The target is a beta-lactamase superfamily domain-containing protein from Paenibacillus tianmuensis.

Target sequence: MQVTILGYWGGYPSAGGATAGYLVTTDEGQILLDCGSGVMSRLPYHTSVERLSGVILSHLHHDHMADIGILQYAAVGALRTNRMSERLKLFAPEEPSDMLVKLHGPHSDITPIRPDLKVRLAGADIEFVPVEHTISCFAVKSRTKARSSSIRAIPRIANR

Starting minibinder sequence: MRVKRIYRDEDGSFIIEFSNGNRVRVKIDLERGEVPVIPEGPLIPVVTIDIDYHDGRPSVRAKVH

Backbone model:
Amino acid sequence: MQVTILGYWGGYPSAGGATAGYLVTTDEGQILLDCGSGVMSRLPYHTSVERLSGVILSHLHHDHMADIGILQYAAVGALRTNRMSERLKLFAPEEPSDMLVKLHGPHSDITPIRPDLKVRLAGADIEFVPVEHTISCFAVKSRTKARSSSIRAIPRIANR
Amino acid sequence: MRVKRIYRDEDGSFIIEFSNGNRVRVKIDLERGEVPVIPEGPLIPVVTIDIDYHDGRPSVRAKVH
């Protein structure tokens, strides 16, 4: 299992930096955790939109989602050129609802995050842990089989 | 920027220390199936962290981009 830290700044980055973005790579696929400012300038060095099993937005502040619209444009391109056959799988909190609505389009299948939501992405079982914030926010928790000789765990990314 | 060293902390976490003194902490909780990845410091490079298990023994490698 690999974790690529694409960005980690809260609020806004220093020069040449990026806000929140983590690429998780397993034997079965890839998950993008947050898509903040500068993430789309870095992500193409490591993967492409059609290789993502899913995208998870921990919360709907700009520093965790600023580049999501550009990733969604990349999904349009991949769908039109048959590099991608299914819409981008996007997981986002339900609130603020005006921000969630702006993510909708023909490029993305959006699943609202609720405290009881459980999903399987890239071969891992994903759970969402509510955390205290000014808007709806979730820490991502994954579970893999712990008793095999090859244990695979997806990292939990702390909320900022 | 480069990886200076990787070592185990007192709590059993892996610490990835960069040449600028900033760090990434990798906590491995096999019972919960969780691997928290925690940047520590203001100047963490773009880094790929490879987390492997062999015979229940975790190992961590890192590559700066």

All structures here are computed rather than measured, as is every verdict on whether a substitution strengthens binding, weakens it or leaves it alone.

The first candidate puts valine in place of the binder's Glu34, and is a poorer predicted binder. The glutamate, on a strand, lies against the target's Lys141 and forms salt bridges with that lysine and Arg156. Valine is short and uncharged, and only grazes the target's Ser150 and Arg152. Losing the charge pairing in this basic patch is the likely cost. The starting design remains the incumbent, the best so far and the base for the next candidate.

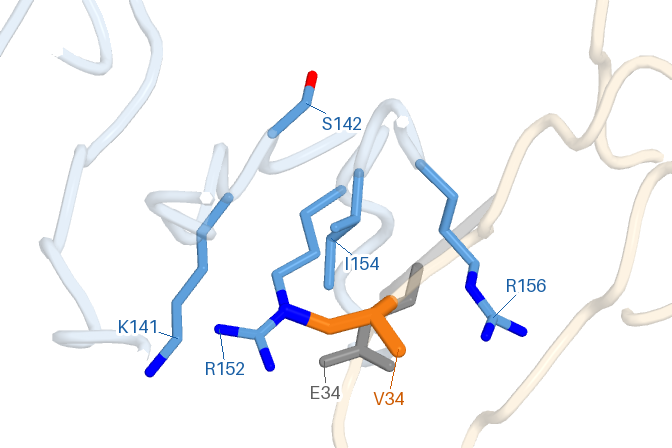
Valine in place of Glu34 near Lys141, Arg152 and Arg156, with the old side chain gray, the new one orange and the target's residues blue. Only one of the repeated predictions is pictured each time, with dashes for its possible hydrogen bonds; the text goes by what most predictions agree on, which may be fewer bonds.

With valine in place of Ile44, in a binder loop, the modelled interface improves. Both residues rest against the target's Tyr8 and hydrogen-bond to it through the backbone. The binder settles into a different position, however, and its Gly41 gains a backbone hydrogen bond to Tyr8. Trimming a methyl group may let the loop fit more closely around the tyrosine. This candidate becomes the incumbent.

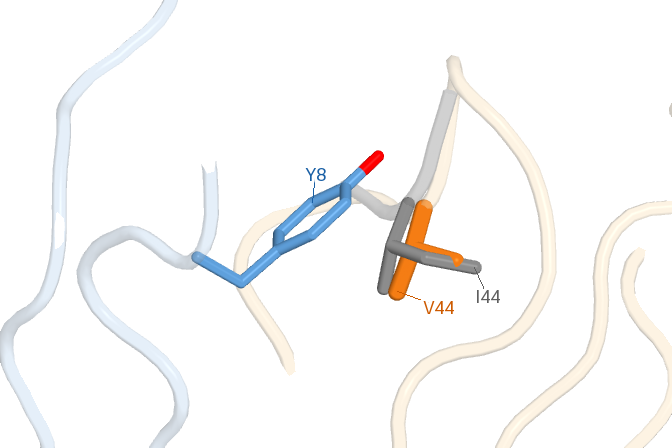
Valine in place of Ile44, beside the target's Tyr8.

Aspartate in place of the binder's Tyr53 is predicted to be harmless. The tyrosine, on a strand, leans against the target's Arg147, while aspartate makes no lasting contact despite a charge that could suit arginine. The tyrosine's contact seems to contribute little, but with nothing gained, Tyr53 stays.

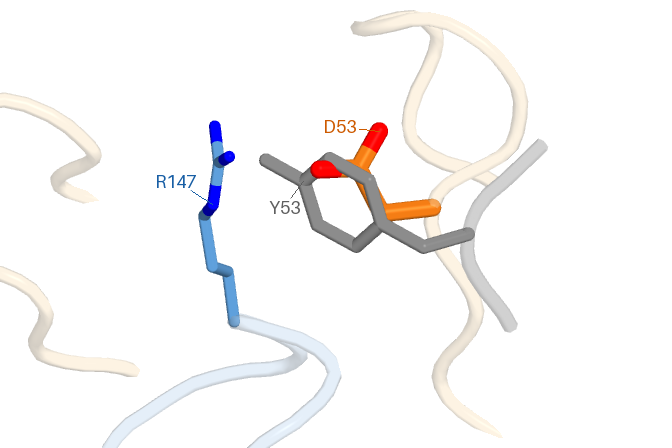
Aspartate in place of Tyr53, with the target's Arg147.

Tryptophan in place of the binder's Pro42 is expected to reduce affinity sharply. The loop proline sits against the target's Trp9 and makes a backbone hydrogen bond to Tyr8. Tryptophan keeps both interactions and also lies against Tyr8. Nearby, the binder's Val46 picks up the target's Leu6, while its Val47 loses side-chain contact with Ile5. The added aromatic contact evidently does not compensate, perhaps because proline's ring holds the loop in shape. Pro42 is retained.

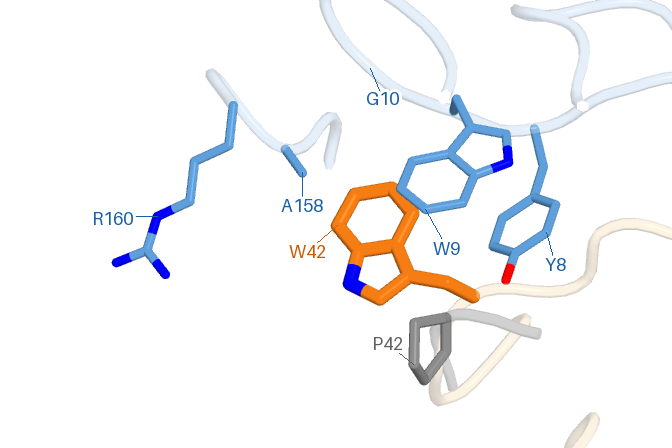
Tryptophan in place of Pro42, next to the target's Tyr8 and Trp9.

When phenylalanine stands in place of the binder's Val44, the modelled interface deteriorates badly. Valine's packing and backbone hydrogen bond with the target's Tyr8 both disappear. The binder moves, Phe44 makes a backbone hydrogen bond to the target's Arg42 instead, and the binder's Val46 meets His46. Together with the earlier gain on shortening isoleucine, this suggests that the space beside Tyr8 suits a small side chain. Val44 is kept.

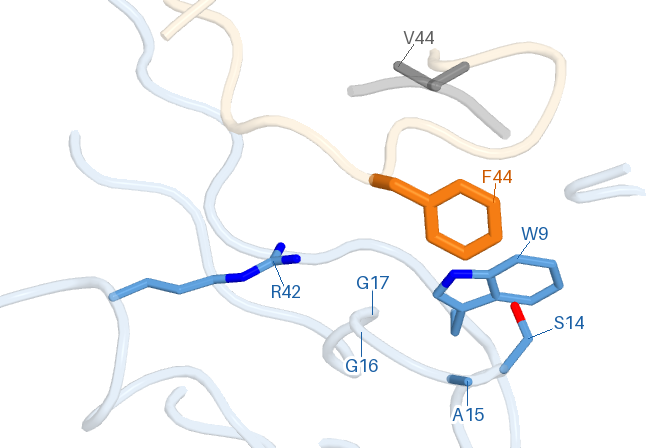
Phenylalanine in place of Val44 near the target's Trp9, Ser14 and Arg42, with the old binder laid onto the new pose.

Valine in place of the binder's Gly33 is predicted to be very harmful. The glycine lies on a strand, just brushing the target's Ser148 and Ser149. With valine there, the binder can no longer be placed reliably on the target. A branched side chain may crowd the target's strand, or the backbone may need a shape that only glycine adopts easily. The incumbent stands.

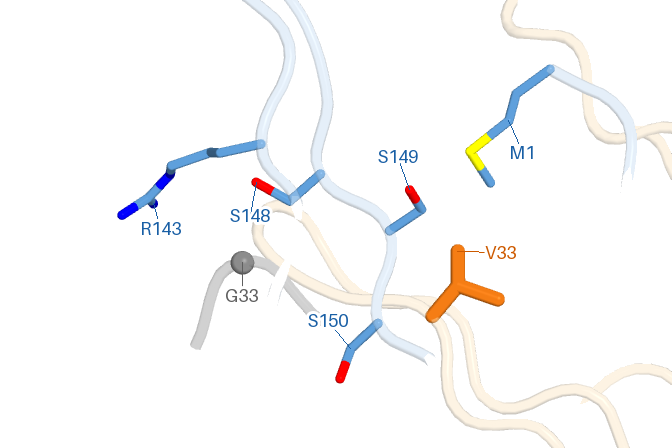
Valine in place of Gly33, laid onto the earlier design's pose near the target's Ser148, Ser149 and Ser150.

Isoleucine in place of the binder's Val35 leaves predicted affinity about the same. Valine rests on the target's Ser149 and pairs backbone to backbone with Ser150, whereas isoleucine only skims Met1, Ile151 and Arg152. The contacts do not explain why losing that pairing costs so little. Val35 stays.

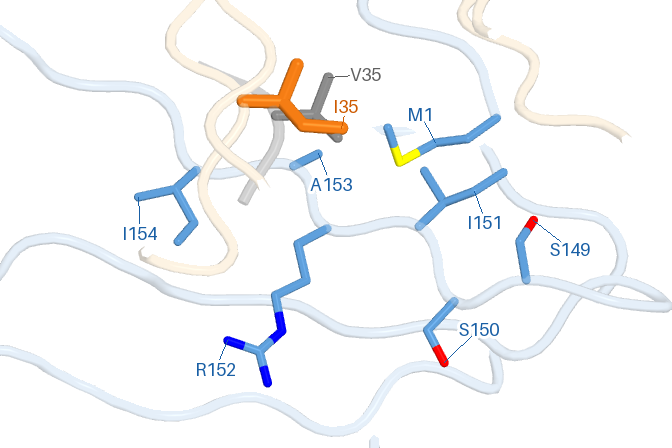
Isoleucine in place of Val35, among the target's Met1, Ser149, Ser150, Ile151 and Arg152.

Alanine in place of the binder's Val35 is predicted to be harmless. Valine's contacts with the target's Ser149 and Ser150 give way to a faint touch on Ala153. The binder repositions, and its Glu34 loses a salt bridge that it makes to Arg152 in the incumbent. Since both a larger and a smaller side chain are tolerated, this stretch of the target may accept several arrangements. The incumbent is unchanged.

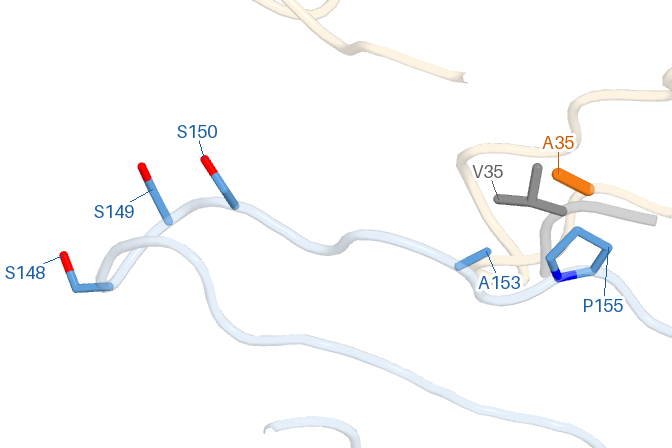
Alanine in place of Val35, near the target's Ser149, Ser150 and Ala153.

The next candidate has glutamine in place of Gly41, leucine in place of Pro45 and isoleucine in place of His65, and is a much poorer predicted binder. In the incumbent, these loop residues respectively make a backbone hydrogen bond to the target's Tyr8, graze Ile5 and lie against His46. The candidate has no dependable binding arrangement. Removing a glycine and a proline could reshape the loop at Tyr8, but no single substitution can be blamed, and none is kept.

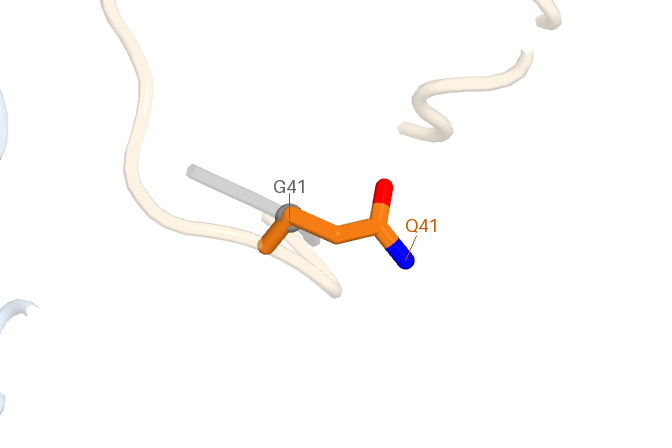
Glutamine in place of Gly41, laid onto the earlier design's pose, with no target residue close enough to draw.

With valine in place of the binder's Ile38, the modelled interface is neither better nor worse. Isoleucine, on a strand, makes only glancing contact with the target's Arg156, and valine has no consistent partner. As the binder shifts, its Glu34 loses the salt bridge to Arg152 and meets Ile154, its Val35 pairs with the backbone of Ile154, and its Tyr53 lies against Ile151. These exchanges appear to balance, and Ile38 remains.

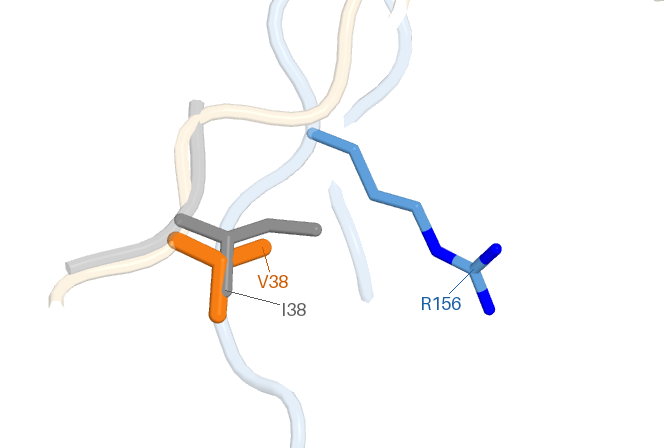
Valine in place of Ile38, with the target's Arg156.

Leucine in place of the binder's Pro42 is expected to reduce affinity greatly. Proline provides contact with the target's Trp9 and a backbone hydrogen bond to Tyr8, but with leucine the prediction finds no convincing complex. Both hydrophobic replacements at this position fare badly, which suggests that proline's compact shape or backbone restraint matters more than a greasy surface. Pro42 stays.

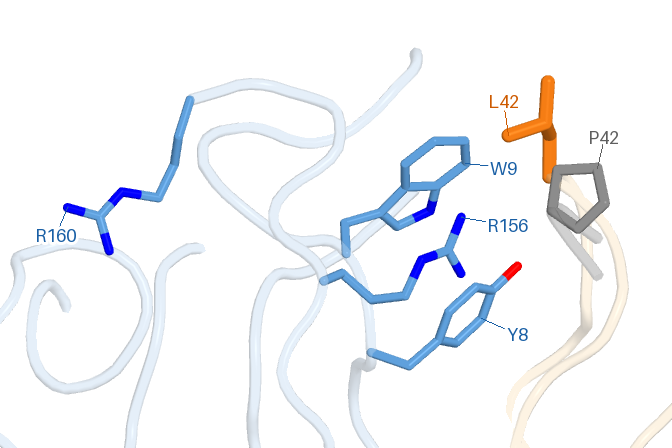
Leucine in place of Pro42, beside the target's Tyr8 and Trp9.

Tyrosine in place of the binder's Pro36 is predicted to be helpful. Proline only brushes the target's Ser150 and Arg152, while tyrosine settles against Arg152, and the binder's Glu34 gives up its salt bridge to that arginine. An aromatic ring is a good partner for arginine's flat, charged end. Tyrosine also restores a backbone NH that proline lacks, which may suit this strand better. The candidate takes over as incumbent.

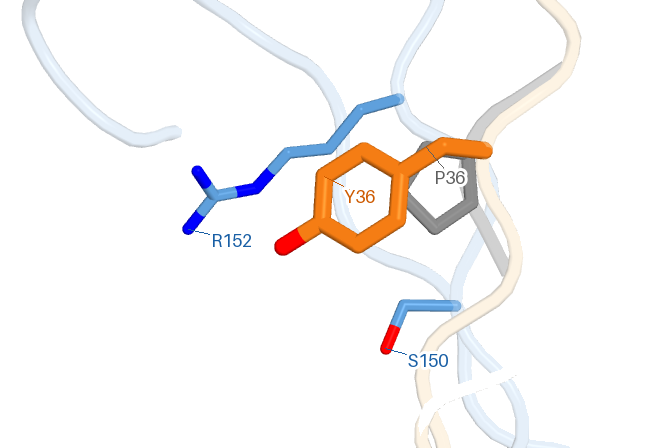
Tyrosine in place of Pro36, near the target's Ser150 and Arg152.

Tyrosine in place of the binder's Ile49 gives a far poorer predicted binder. Isoleucine pairs backbone to backbone with the target's Val3, in the middle of a strand that runs alongside the target's first strand. With tyrosine, no trustworthy placement emerges. Although the original contact uses the backbone, the side chain clearly matters to the prediction, and a large ring may not fit here. Ile49 is retained.

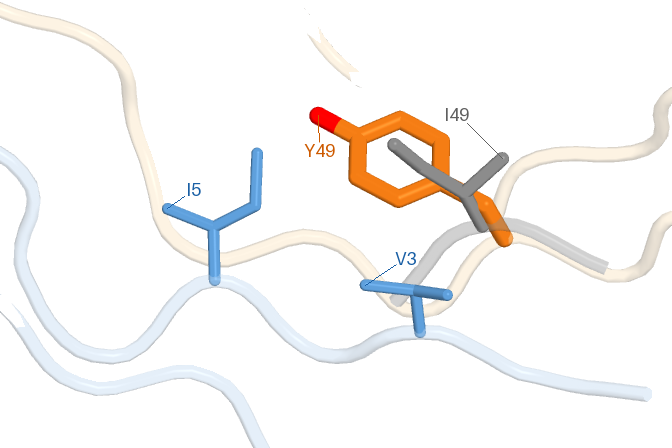
Tyrosine in place of Ile49, laid onto the earlier design's pose beside the target's Val3 and Ile5.

Asparagine in place of the binder's Ile49 is predicted to be severely harmful. The complex again becomes uncertain, leaving no reliable counterpart to isoleucine's backbone pairing with the target's Val3. Asparagine is not bulky, so size alone cannot explain both results. Isoleucine is hydrophobic and branches close to the backbone, a combination that favors strands and probably holds this one in shape. The incumbent stands.

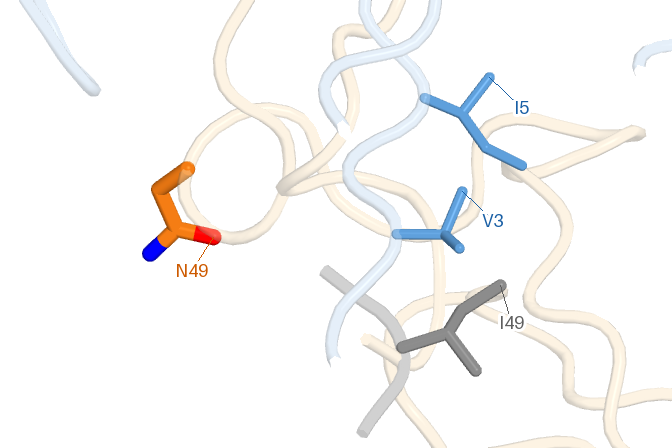
Asparagine in place of Ile49, laid onto the earlier design's pose beside the target's Val3 and Ile5.

With aspartate in place of Gly41, lysine in place of Asp50 and valine in place of Ile51, the modelled interface deteriorates markedly. The binder's Asp41 merely grazes the target's Tyr8, without glycine's backbone hydrogen bond. Lys50 lies against the target's Gln2 as aspartate did, and Val51 keeps the backbone pairing with Met1 but loses isoleucine's packing against it. The binder's Leu43 gains contact with Trp9. The losses at Tyr8 and Met1 are both plausible causes, but cannot be separated. All three substitutions are dropped.

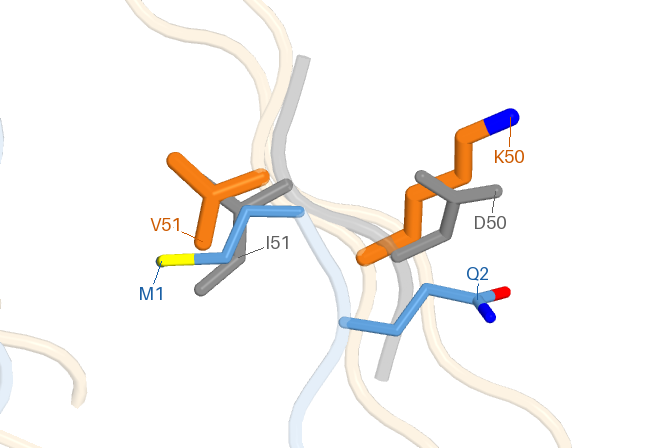
Lysine in place of Asp50 and valine in place of Ile51, with the target's Met1 and Gln2.

Arginine in place of the binder's Glu10 is expected to leave affinity essentially unchanged. Neither residue in this loop keeps hold of the target, which probably explains why reversing the charge matters so little. Elsewhere, the binder's Asp50 gains a hydrogen bond to the target's Gln2, without evident benefit. The incumbent is not replaced.

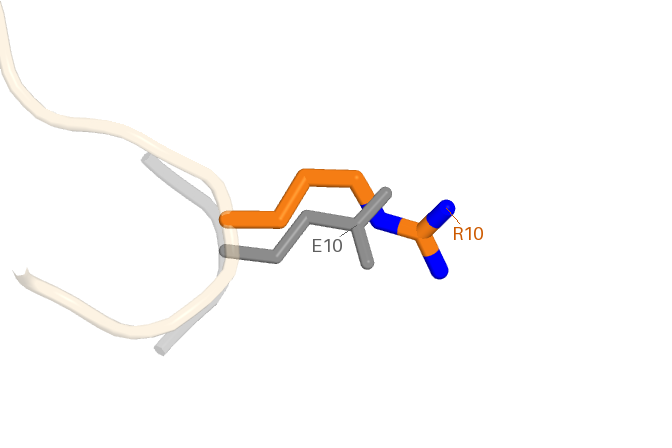
Arginine in place of Glu10, with no target residue close enough to draw.

Glutamine in place of Glu34, histidine in place of Tyr36 and tryptophan in place of Ile49 together make a much poorer predicted binder. The original binder residues supply a salt bridge to the target's Lys141, packing against Lys141, Ser150 and Arg152, and backbone pairing with Val3. The candidate cannot be positioned with any assurance. Earlier results make the loss of Ile49 a strong suspect, though the other substitutions may contribute. None is carried forward.

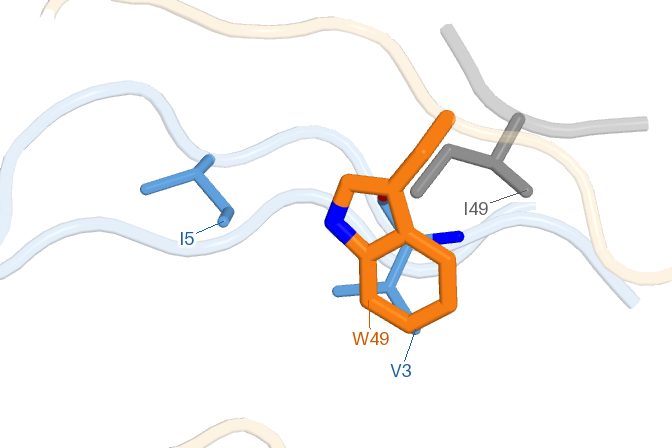
Tryptophan in place of Ile49, near the target's Val3 and Ile5.

Valine in place of the binder's Thr48 is expected to reduce affinity. Threonine, on the pairing strand, lies against the target's Gln2 and hydrogen-bonds to Thr4. Valine has nearly the same shape and touches both, but has no hydroxyl to make that bond. The binder's Asp50 also trades its packing against Gln2 for a hydrogen bond. The missing hydroxyl is the simplest explanation, since both target partners are polar. Thr48 stays.

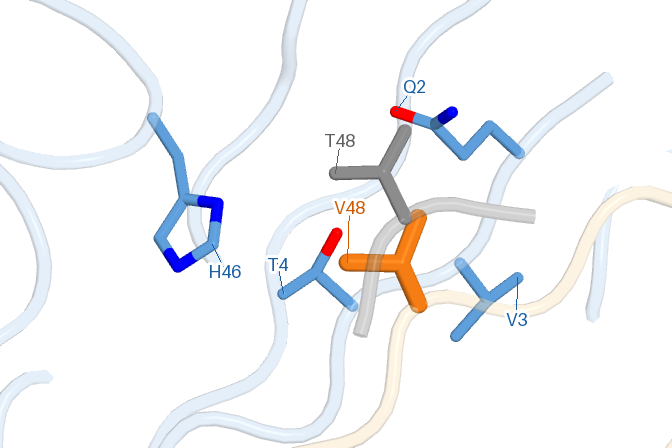
Valine in place of Thr48, with the target's Gln2 and Thr4.

With arginine in place of Glu10, aspartate in place of Leu43 and serine in place of Asp50, the modelled interface improves. The binder's Arg10 stays clear of the target, and Asp43 preserves leucine's backbone hydrogen bond to Tyr8. Ser50 hydrogen-bonds to the target's Gln2, where aspartate simply rested against it, and the binder's Tyr53 gains contact with Arg147. Because Arg10 alone was neutral, the benefit probably involves position 43, position 50 or both. All three substitutions enter the incumbent.

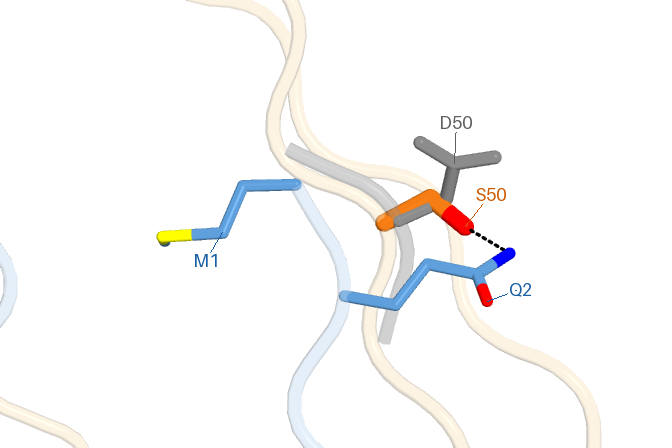
Serine in place of Asp50, beside the target's Met1 and Gln2.

This last incumbent is the best design overall, and a far better predicted binder than the start. It carries Arg10, Tyr36, Asp43, Val44 and Ser50, and its interface is modelled with confidence.

Final minibinder sequence: MRVKRIYRDRDGSFIIEFSNGNRVRVKIDLERGEVYVIPEGPDVPVVTISIDYHDGRPSVRAKVH

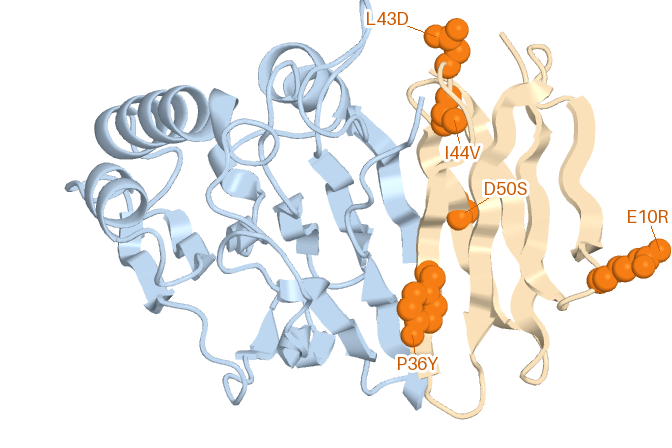
The final complex, with the target pale blue, the binder pale orange and the side chains that differ from the start shown as orange spheres.

The predictions favor a binder that extends the target's first strand, with the backbones of binder residues Val47, Ile49 and Ile51 pairing with Ile5, Val3 and Met1. Position 49 is best left as isoleucine, avoiding aromatic residues and asparagine. The target's Gln2 and Thr4 appear to suit small hydroxyl-bearing partners: threonine at binder position 48 and, less certainly, serine at 50. The binder's Val24, Val37 and Pro39 add hydrophobic cover around the target's Ile5.

At the target's Tyr8 and Trp9, the predictions favor a compact binder loop, with residues 41 to 44 hydrogen-bonding to Tyr8 through their backbones. That means proline at 42 and valine at 44, without added bulk at either. Glycine is the safer choice at 41, although it was only replaced alongside other substitutions.

Along the target's strand around Ser150, the favored binder has glycine at 33, a negative charge at 34 for Lys141, and tyrosine at 36 against Arg152. Binder positions 10, 35, 38 and 53 tolerate the substitutions tried. Overall, the predictions reward preserving the paired strands and the loop's shape, and matching the target's polar and charged side chains, more than simply adding hydrophobic bulk.